A minibinder along the strand edges of a VOC family protein

The starting design was a 79-residue minibinder set against a VOC family protein from Alphaproteobacteria.

Target sequence: MDIINHIEIGVADVAASRRFYEAVLAPLGLSLVVSVDPARTARGTPRYGFGRDGYPVFWIHGEEDTGRPIHVAFTAVTRAQVDAVHAAALATGGTDTGAPGIRERYHPRYYAAFVLDPDGNNLEAVCQSA

Starting binder sequence: SPDPLFSVSFEPGSNVRIFFPLKGHMFLLRMKKEDEIDDDDPYVYEIIEGDLDAVPLDEVKEHIRSMMRRGMIKLIRRR

Here is the predicted structure of the unmutated complex.
């Protein structure tokens, strides 16, 4: 079946974004698993890969200008994980754009939260289980 | 258990890069910047890495359309 191996985004302040994503992805079981030495990058800024079991699935870097914002929706297994992502985002400099809750417009079990990361990218955590 | 599905939505000018496998080869997709979008080229993305001798470009583009139909990636057009 078709799968995405990983995605990469450019961020303006790699240190700030690292702190944000370390906090926000931890409730989902994702952690910093790879760091690329700044001396080996195009702009002398680090690259950070977040994932599970040593395999990075989400990368941030400062090697190019950020561009227009994106939307990334991370799947959560439980509603408590959605709540924890949202709380962690607000504690680390994220901007609240949608408190955890049901989004009946999408369907009755769509429980999601929305925040902006430090660069204004729209981050969603969503649980569609019960 | 892995969750292979990220839902990524983006517009022309986004600096997201997406890595995906196809037929045992790894491909890299990026969005074109706004000043790279040409009325004569209907695609707002480009493949910047991958063995196109092994997997022809038309096949890679069809795979990307399949991922879009399944909601794995979503292109948001600005009009």
């Amino acid at each position: 079946m078709d799968i995405i191996n990983h995605i990469e985004i450019g961020v303006a302040d790699v240190a700030a974004s690292r702190r944000f994503y370390e906090a926000v992805l931890a409730p989902l079981g994702l952690s910093l698993v790879v760091s690329v030495d700044p001396a080996r990058t195009a702009r002398g800024t680090p690259r950070y890969g977040f994932g599970r079991d040593g395999y990075p699935v989400f990368w941030i870097h400062g090697e190019e200008d950020t561009g227009r914002p994106i939307h990334v929706a991370f799947t959560a297994v439980t509603r408590a994980q959605v709540d924890a992502v949202h709380a962690a985002a607000l504690a680390t400099g994220g901007t609240d754009t949608g408190a955890p809750g049901i989004r009946e417009r999408y369907h009755p079990r769509y429980y999601a939260a929305f925040v902006l990361d430090p660069d204004g990218n729209n981050l969603e955590a969503v649980c569609q289980s019960a | 258990s892995p969750d292979p599905l990220f839902s990524v939505s983006f517009e022309p000018g986004s600096n997201v890069r997406i890595f995906f496998p196809l037929k045992g080869h790894m491909f890299l997709l990026r969005m074109k910047k706004e000043d790279e979008i040409d009325d004569d080229d209907p695609y707002v993305y480009e493949i910047i890495e991958g063995d196109l001798d092994a997997v022809p470009l038309d096949e890679v583009k069809e795979h990307i359309r399949s991922m879009m139909r399944r909601g794995m990636i979503k292109l948001i057009r600005r009009r």

The binder's first strand paired with target His71 and Ala73, and its second with target Asn5, His6 and Glu8. Nonpolar side chains covered target Ile4, Ile7, Ile9, Val57, Ile70 and Phe74, while salt bridges reached target Asp2, Glu64 and Arg68. All structures and outcomes here were computed, not measured, and may be mistaken. Each trial modified the best design so far, called the incumbent.

The first trial combined S9Q and R17N. Binder Ser9, in the first strand, shared a backbone hydrogen bond with target His71; Arg17, in the second, paired likewise with target Glu8 and formed a salt bridge with Glu64. Predicted affinity was essentially unchanged. Gln9 added packing against His71, and Asn17 lost the bridge. Both backbone bonds survived and probably mattered more.

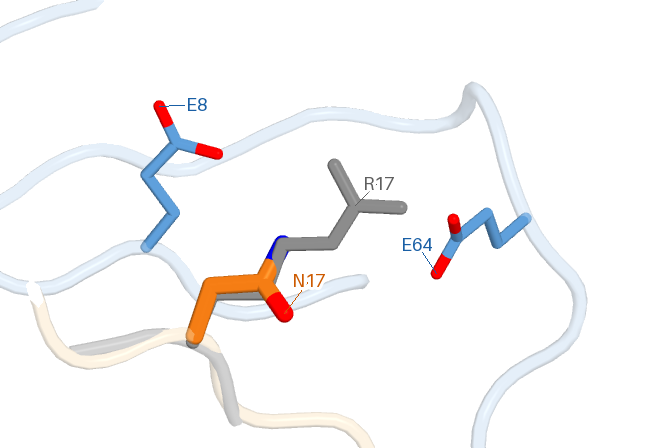
R17N beside target Glu8 and Glu64, with the old side chain gray, the new one orange and target residues blue. In every panel, a dashed line is a polar contact in that particular model; the discussion ignores those that don't recur across predictions.

E34R reversed the charge of a binder loop residue that formed a salt bridge with target Arg68. The variant ranked level with the incumbent. Two positive charges now lay close together, which suggested that the bridge had contributed little.

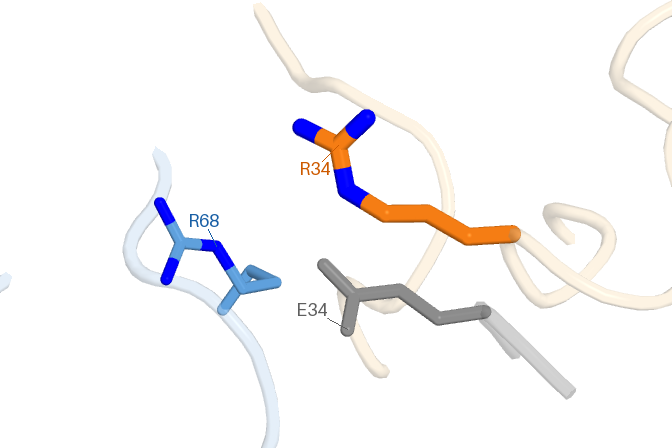
E34R beside target Arg68.

V16R replaced a second-strand valine resting on target Ile9 and Ile70. Predicted affinity decreased sharply. The arginine could not be placed reliably, but a long, charged side chain presumably suited this nonpolar patch poorly.

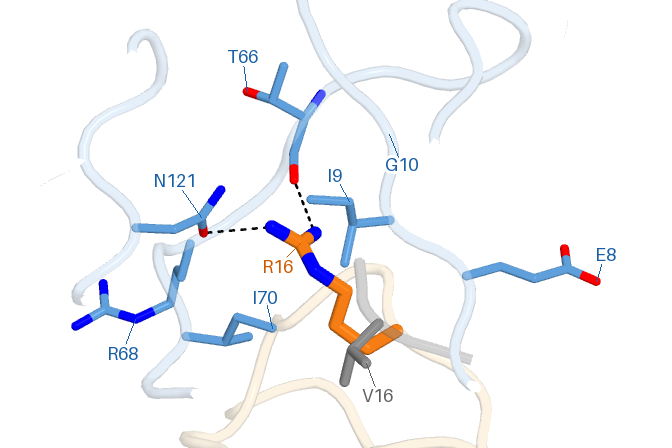
V16R among target residues including Ile9 and Ile70.

F19S and P21R both altered the second strand. Binder Phe19 paired with the backbone of target Asn5 and His6 and lay against His6 and Glu8; Pro21 grazed target Ile3 and Asn5. The calculation showed no real preference. Ser19 kept only the His6 contacts, and Arg21 brushed target Asp2 and Ile3, so the aromatic ring appeared dispensable.

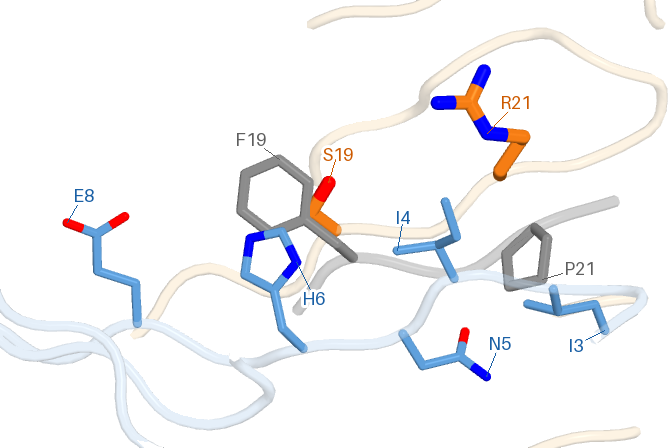
F19S and P21R near target Ile3, Asn5, His6 and Glu8.

N15S shortened a binder loop residue that touched target Glu64 and Thr66 and hydrogen-bonded to the Asp65 backbone. The ranking hardly moved. Ser15 bonded instead to the backbone of target Gly10 and Thr66, apparently an even exchange.

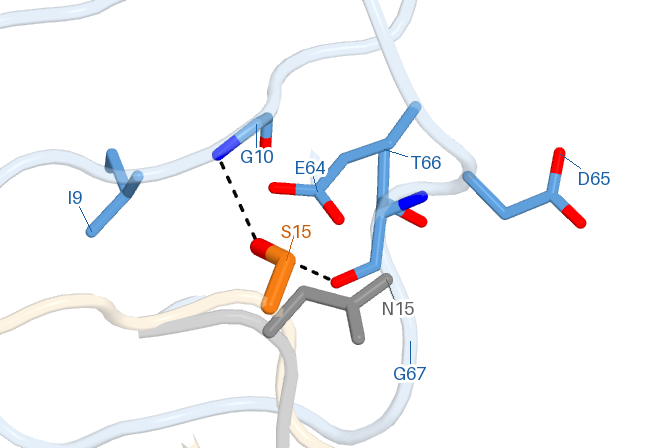
N15S with target Gly10, Glu64, Asp65 and Thr66.

D3T changed a binder loop residue that had no stable target contact. The variant scored alongside the starting design, which remained the incumbent. Thr3 settled against target Thr75, seemingly too small an addition to matter.

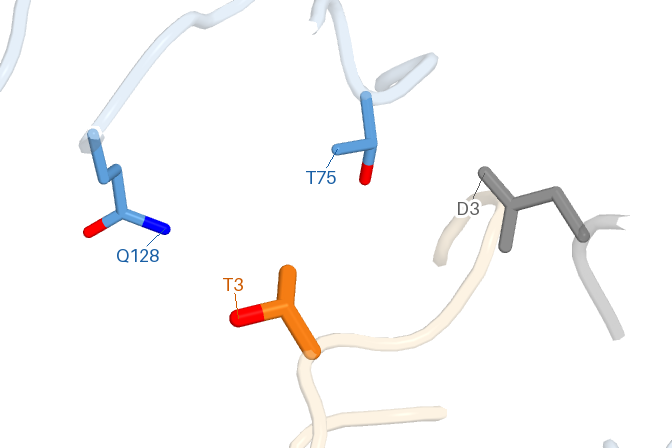
D3T near target Thr75 and Gln128, with the old binder laid onto the new pose.

P4K and S14E put charges into two binder loops. Pro4 had no steady partner, and Ser14 lightly touched target Arg68, Pro69 and Ile70. The result was a poorer predicted binder. Neither new residue had a dependable modelled position, leaving the cause unresolved.

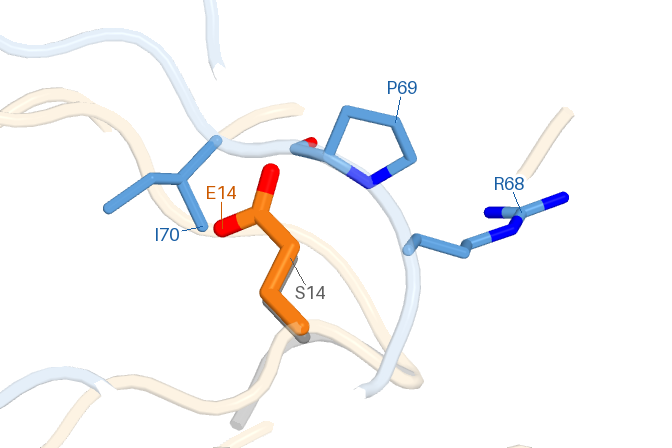
S14E near target Arg68, Pro69 and Ile70.

F19G removed the binder ring lying against target His6 and Glu8, while L28V shortened a third-strand residue without a stable target contact. Predicted affinity increased greatly, and this design became the incumbent. Gly19 kept the backbone bonds to target Asn5 and His6, and Val28 grazed His6. Elsewhere, binder Pro2 and Asp3 reached target Thr75, and binder Phe6 left target Val57 and Phe74. Glycine may have let the strands settle in a way that serine had not, although neither replacement was tested alone.

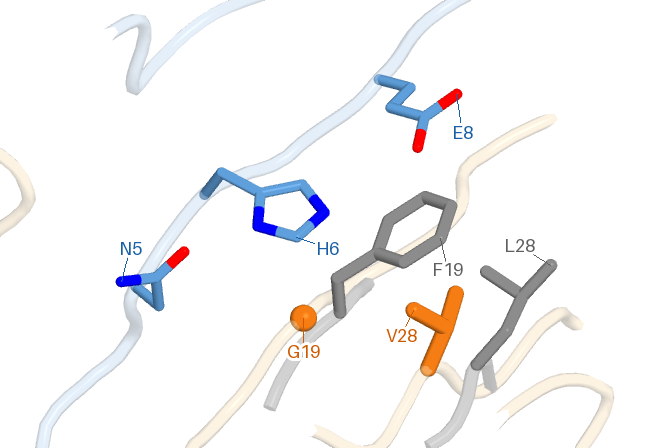
F19G and L28V beside target Asn5, His6 and Glu8.

P12I and V16A came next. Binder Pro12, in a loop, skimmed target Arg68, and Val16 rested on target Ile70. Predicted affinity held steady. Ile12 stayed peripheral, and Ala16 made only faint contact with target Glu8, Ile9 and Ile70. Position 16 thus seemed to tolerate lost bulk far more readily than an arginine.

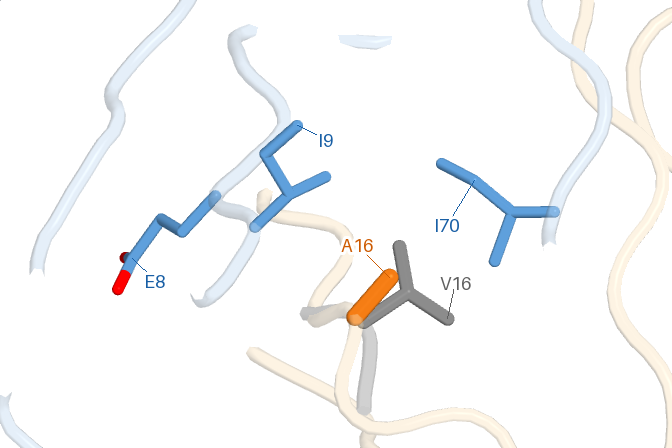
V16A with target Glu8, Ile9 and Ile70.

P4F was paired with E34V. Binder Pro4 by now nestled against target Leu30 and Val57 and shared a backbone bond with Thr75, while Glu34 still bridged to target Arg68. The pair was strongly disfavored by the calculation. Phe4 only brushed Thr75, and Val34 only brushed Arg68. Since losing that bridge had earlier been harmless, losing the rigid proline was the likelier cause.

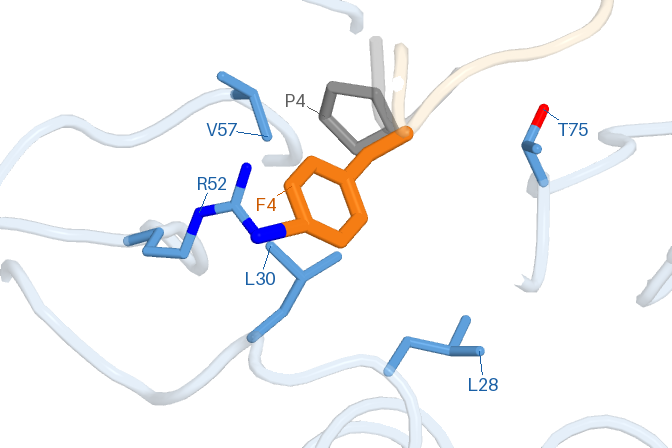
P4F near target Leu30, Val57 and Thr75.

G13T and M26N changed a binder loop glycine, backbone-bonded to target Arg68, and a third-strand methionine lying on target Asn5. The variant ranked far lower. Thr13 hydrogen-bonded to Arg68 and Asn26 to Asn5, but the original backbone pairing and packing were gone. Threonine may have strained a turn suited to glycine, or asparagine may have been a poor substitute for methionine's nonpolar surface.

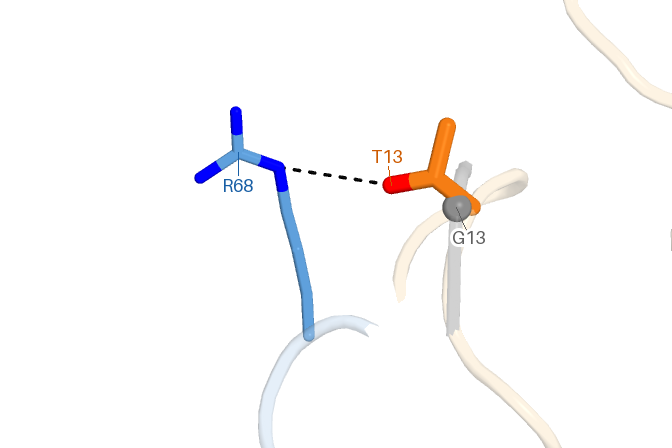
G13T beside target Arg68.

F6V and G19Q altered both pairing strands. Binder Phe6 bonded to the backbone of target Ala73 and touched Ala73, Val126 and Gln128; Gly19 paired with target Asn5 and His6. This design scored far below the incumbent. The binder shifted, with Val6 meeting target Ile7, Val57 and Phe74, and Gln19 losing the Asn5 bond. Restoring a side chain at position 19 may have undone the earlier fit, though valine could have shared the cost.

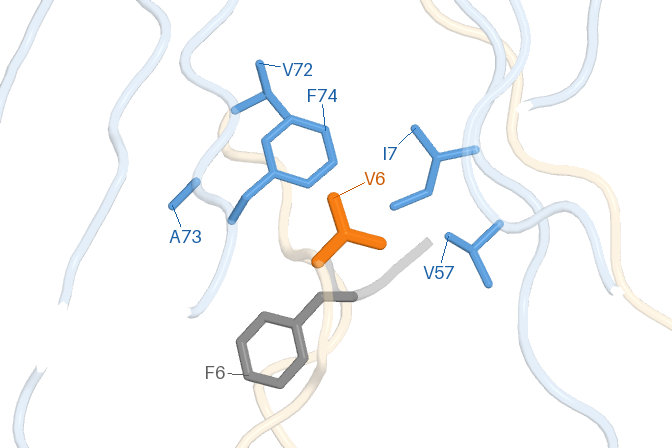
F6V near target Ile7, Val57 and Phe74, with the old binder laid onto the new pose.

F10A trimmed a first-strand ring that by now scarcely reached target Ile70. The variant was a better predicted binder and became the incumbent. Ala10 touched Ile70 just as lightly, so the local contacts did not explain the gain. Farther away, binder Leu5 paired with the backbone of target Thr75, replacing the contacts from Pro2 and Asp3, and binder Phe6 gained target Ile4 and Val57. Removing the ring perhaps let the strand reseat.

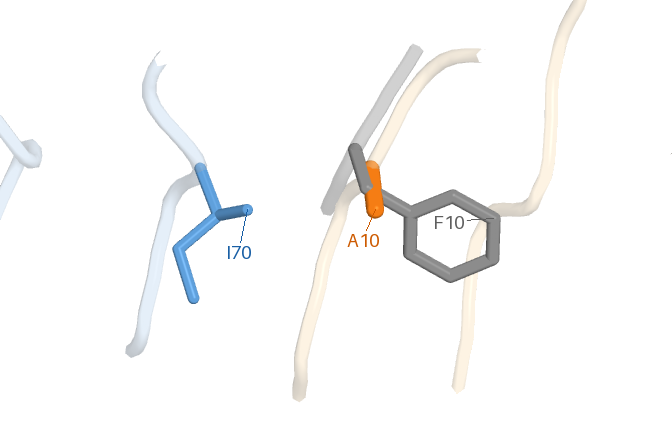
F10A beside target Ile70.

F6I replaced the binder ring now lying against target Ile4, His6, Ile7, Val57 and Phe74. The two designs ranked about equally. Ile6 retained Ile7, Val57 and Phe74, suggesting that this patch did not require an aromatic partner.

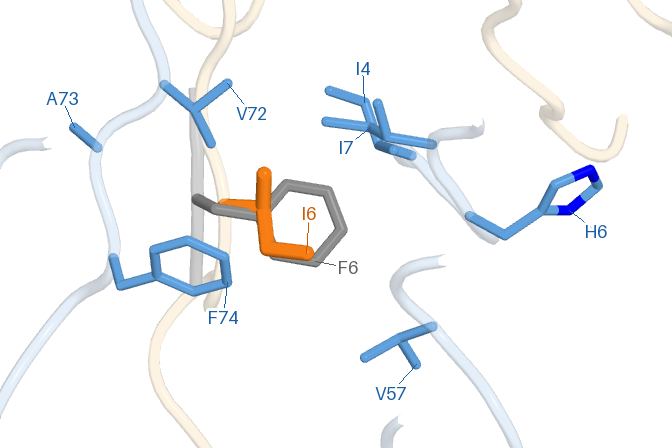
F6I among target Ile4, His6, Ile7, Val57 and Phe74.

S14N and I18E changed a binder loop serine, hydrogen-bonded to the backbone of target Arg68, and a second-strand isoleucine resting on target Ile7. A large decrease in predicted affinity followed. Neither new residue could be located with confidence. Burying a carboxylate against Ile7 was a plausible penalty, but a cost from Asn14 could not be excluded.

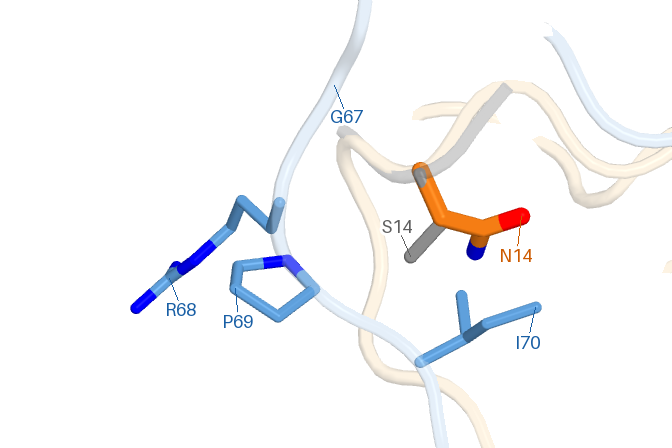
S14N near target Gly67, Arg68, Pro69 and Ile70.

F6M and M72V replaced binder Phe6, still on the patch around target Ile7, and a loop methionine touching target Ile3. The calculation favored the pair, which was carried forward. Met6 lay against target Ile7, Val57 and Phe74, and binder Val72 against target Ile4. Flexible methionine or compact valine may have improved the nonpolar fit, but their contributions were not separated.

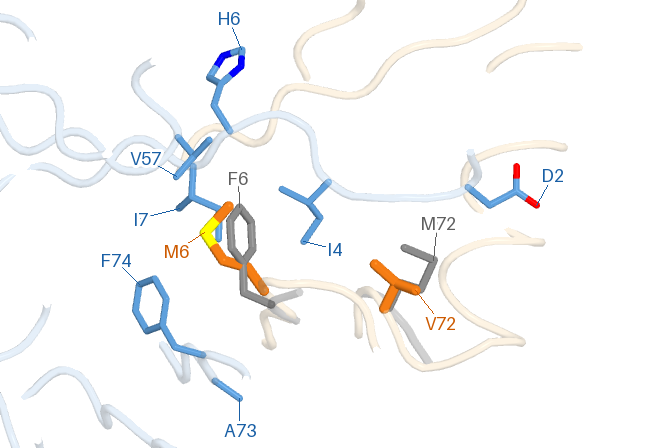
F6M and M72V with target Ile4, Ile7, Val57 and Phe74.

The best design overall carried F6M, F10A, F19G, L28V and M72V. It ranked far higher than the start, and its interface was predicted with confidence.

Final binder sequence: SPDPLMSVSAEPGSNVRIGFPLKGHMFVLRMKKEDEIDDDDPYVYEIIEGDLDAVPLDEVKEHIRSMMRRGVIKLIRRR

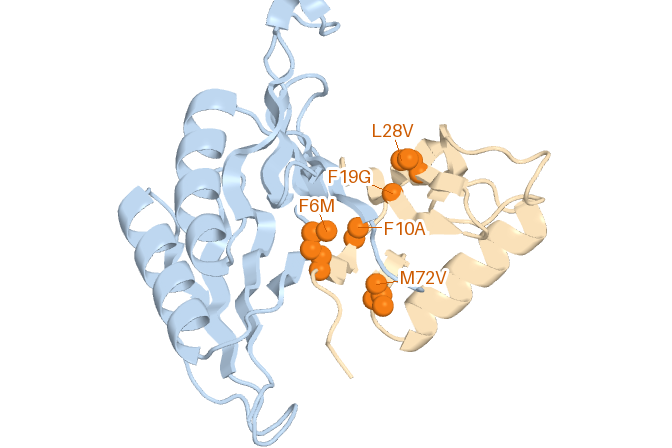
The final complex, with the target pale blue, the binder pale orange and side chains that differ from the start as orange spheres.

The predictions favored a binder held by backbone pairing along both target strands: binder positions 5, 7, 9 and 13 with target Thr75, Ala73, His71 and Arg68, and positions 17 and 19 with target Glu8, His6 and Asn5. Nonpolar side chains completed the interface, with binder position 6 on target Ile7, Val57 and Phe74, position 16 on Ile9 and Ile70, and positions 8, 18, 72 and 73 around Ile4. Small residues were preferred nearby, namely alanine at binder position 10 and, in company with Val28, glycine at 19.

The salt bridges tested, to target Glu64 and Arg68, appeared expendable, and extra hydrogen bonds did not ensure a higher rank. The clearest thing to avoid was arginine at binder position 16. Less certainly, because the evidence came from paired replacements, the predictions argued against charge at 18, glutamine at 19, and the loss of binder Pro4, Gly13, Ser14 or Met26.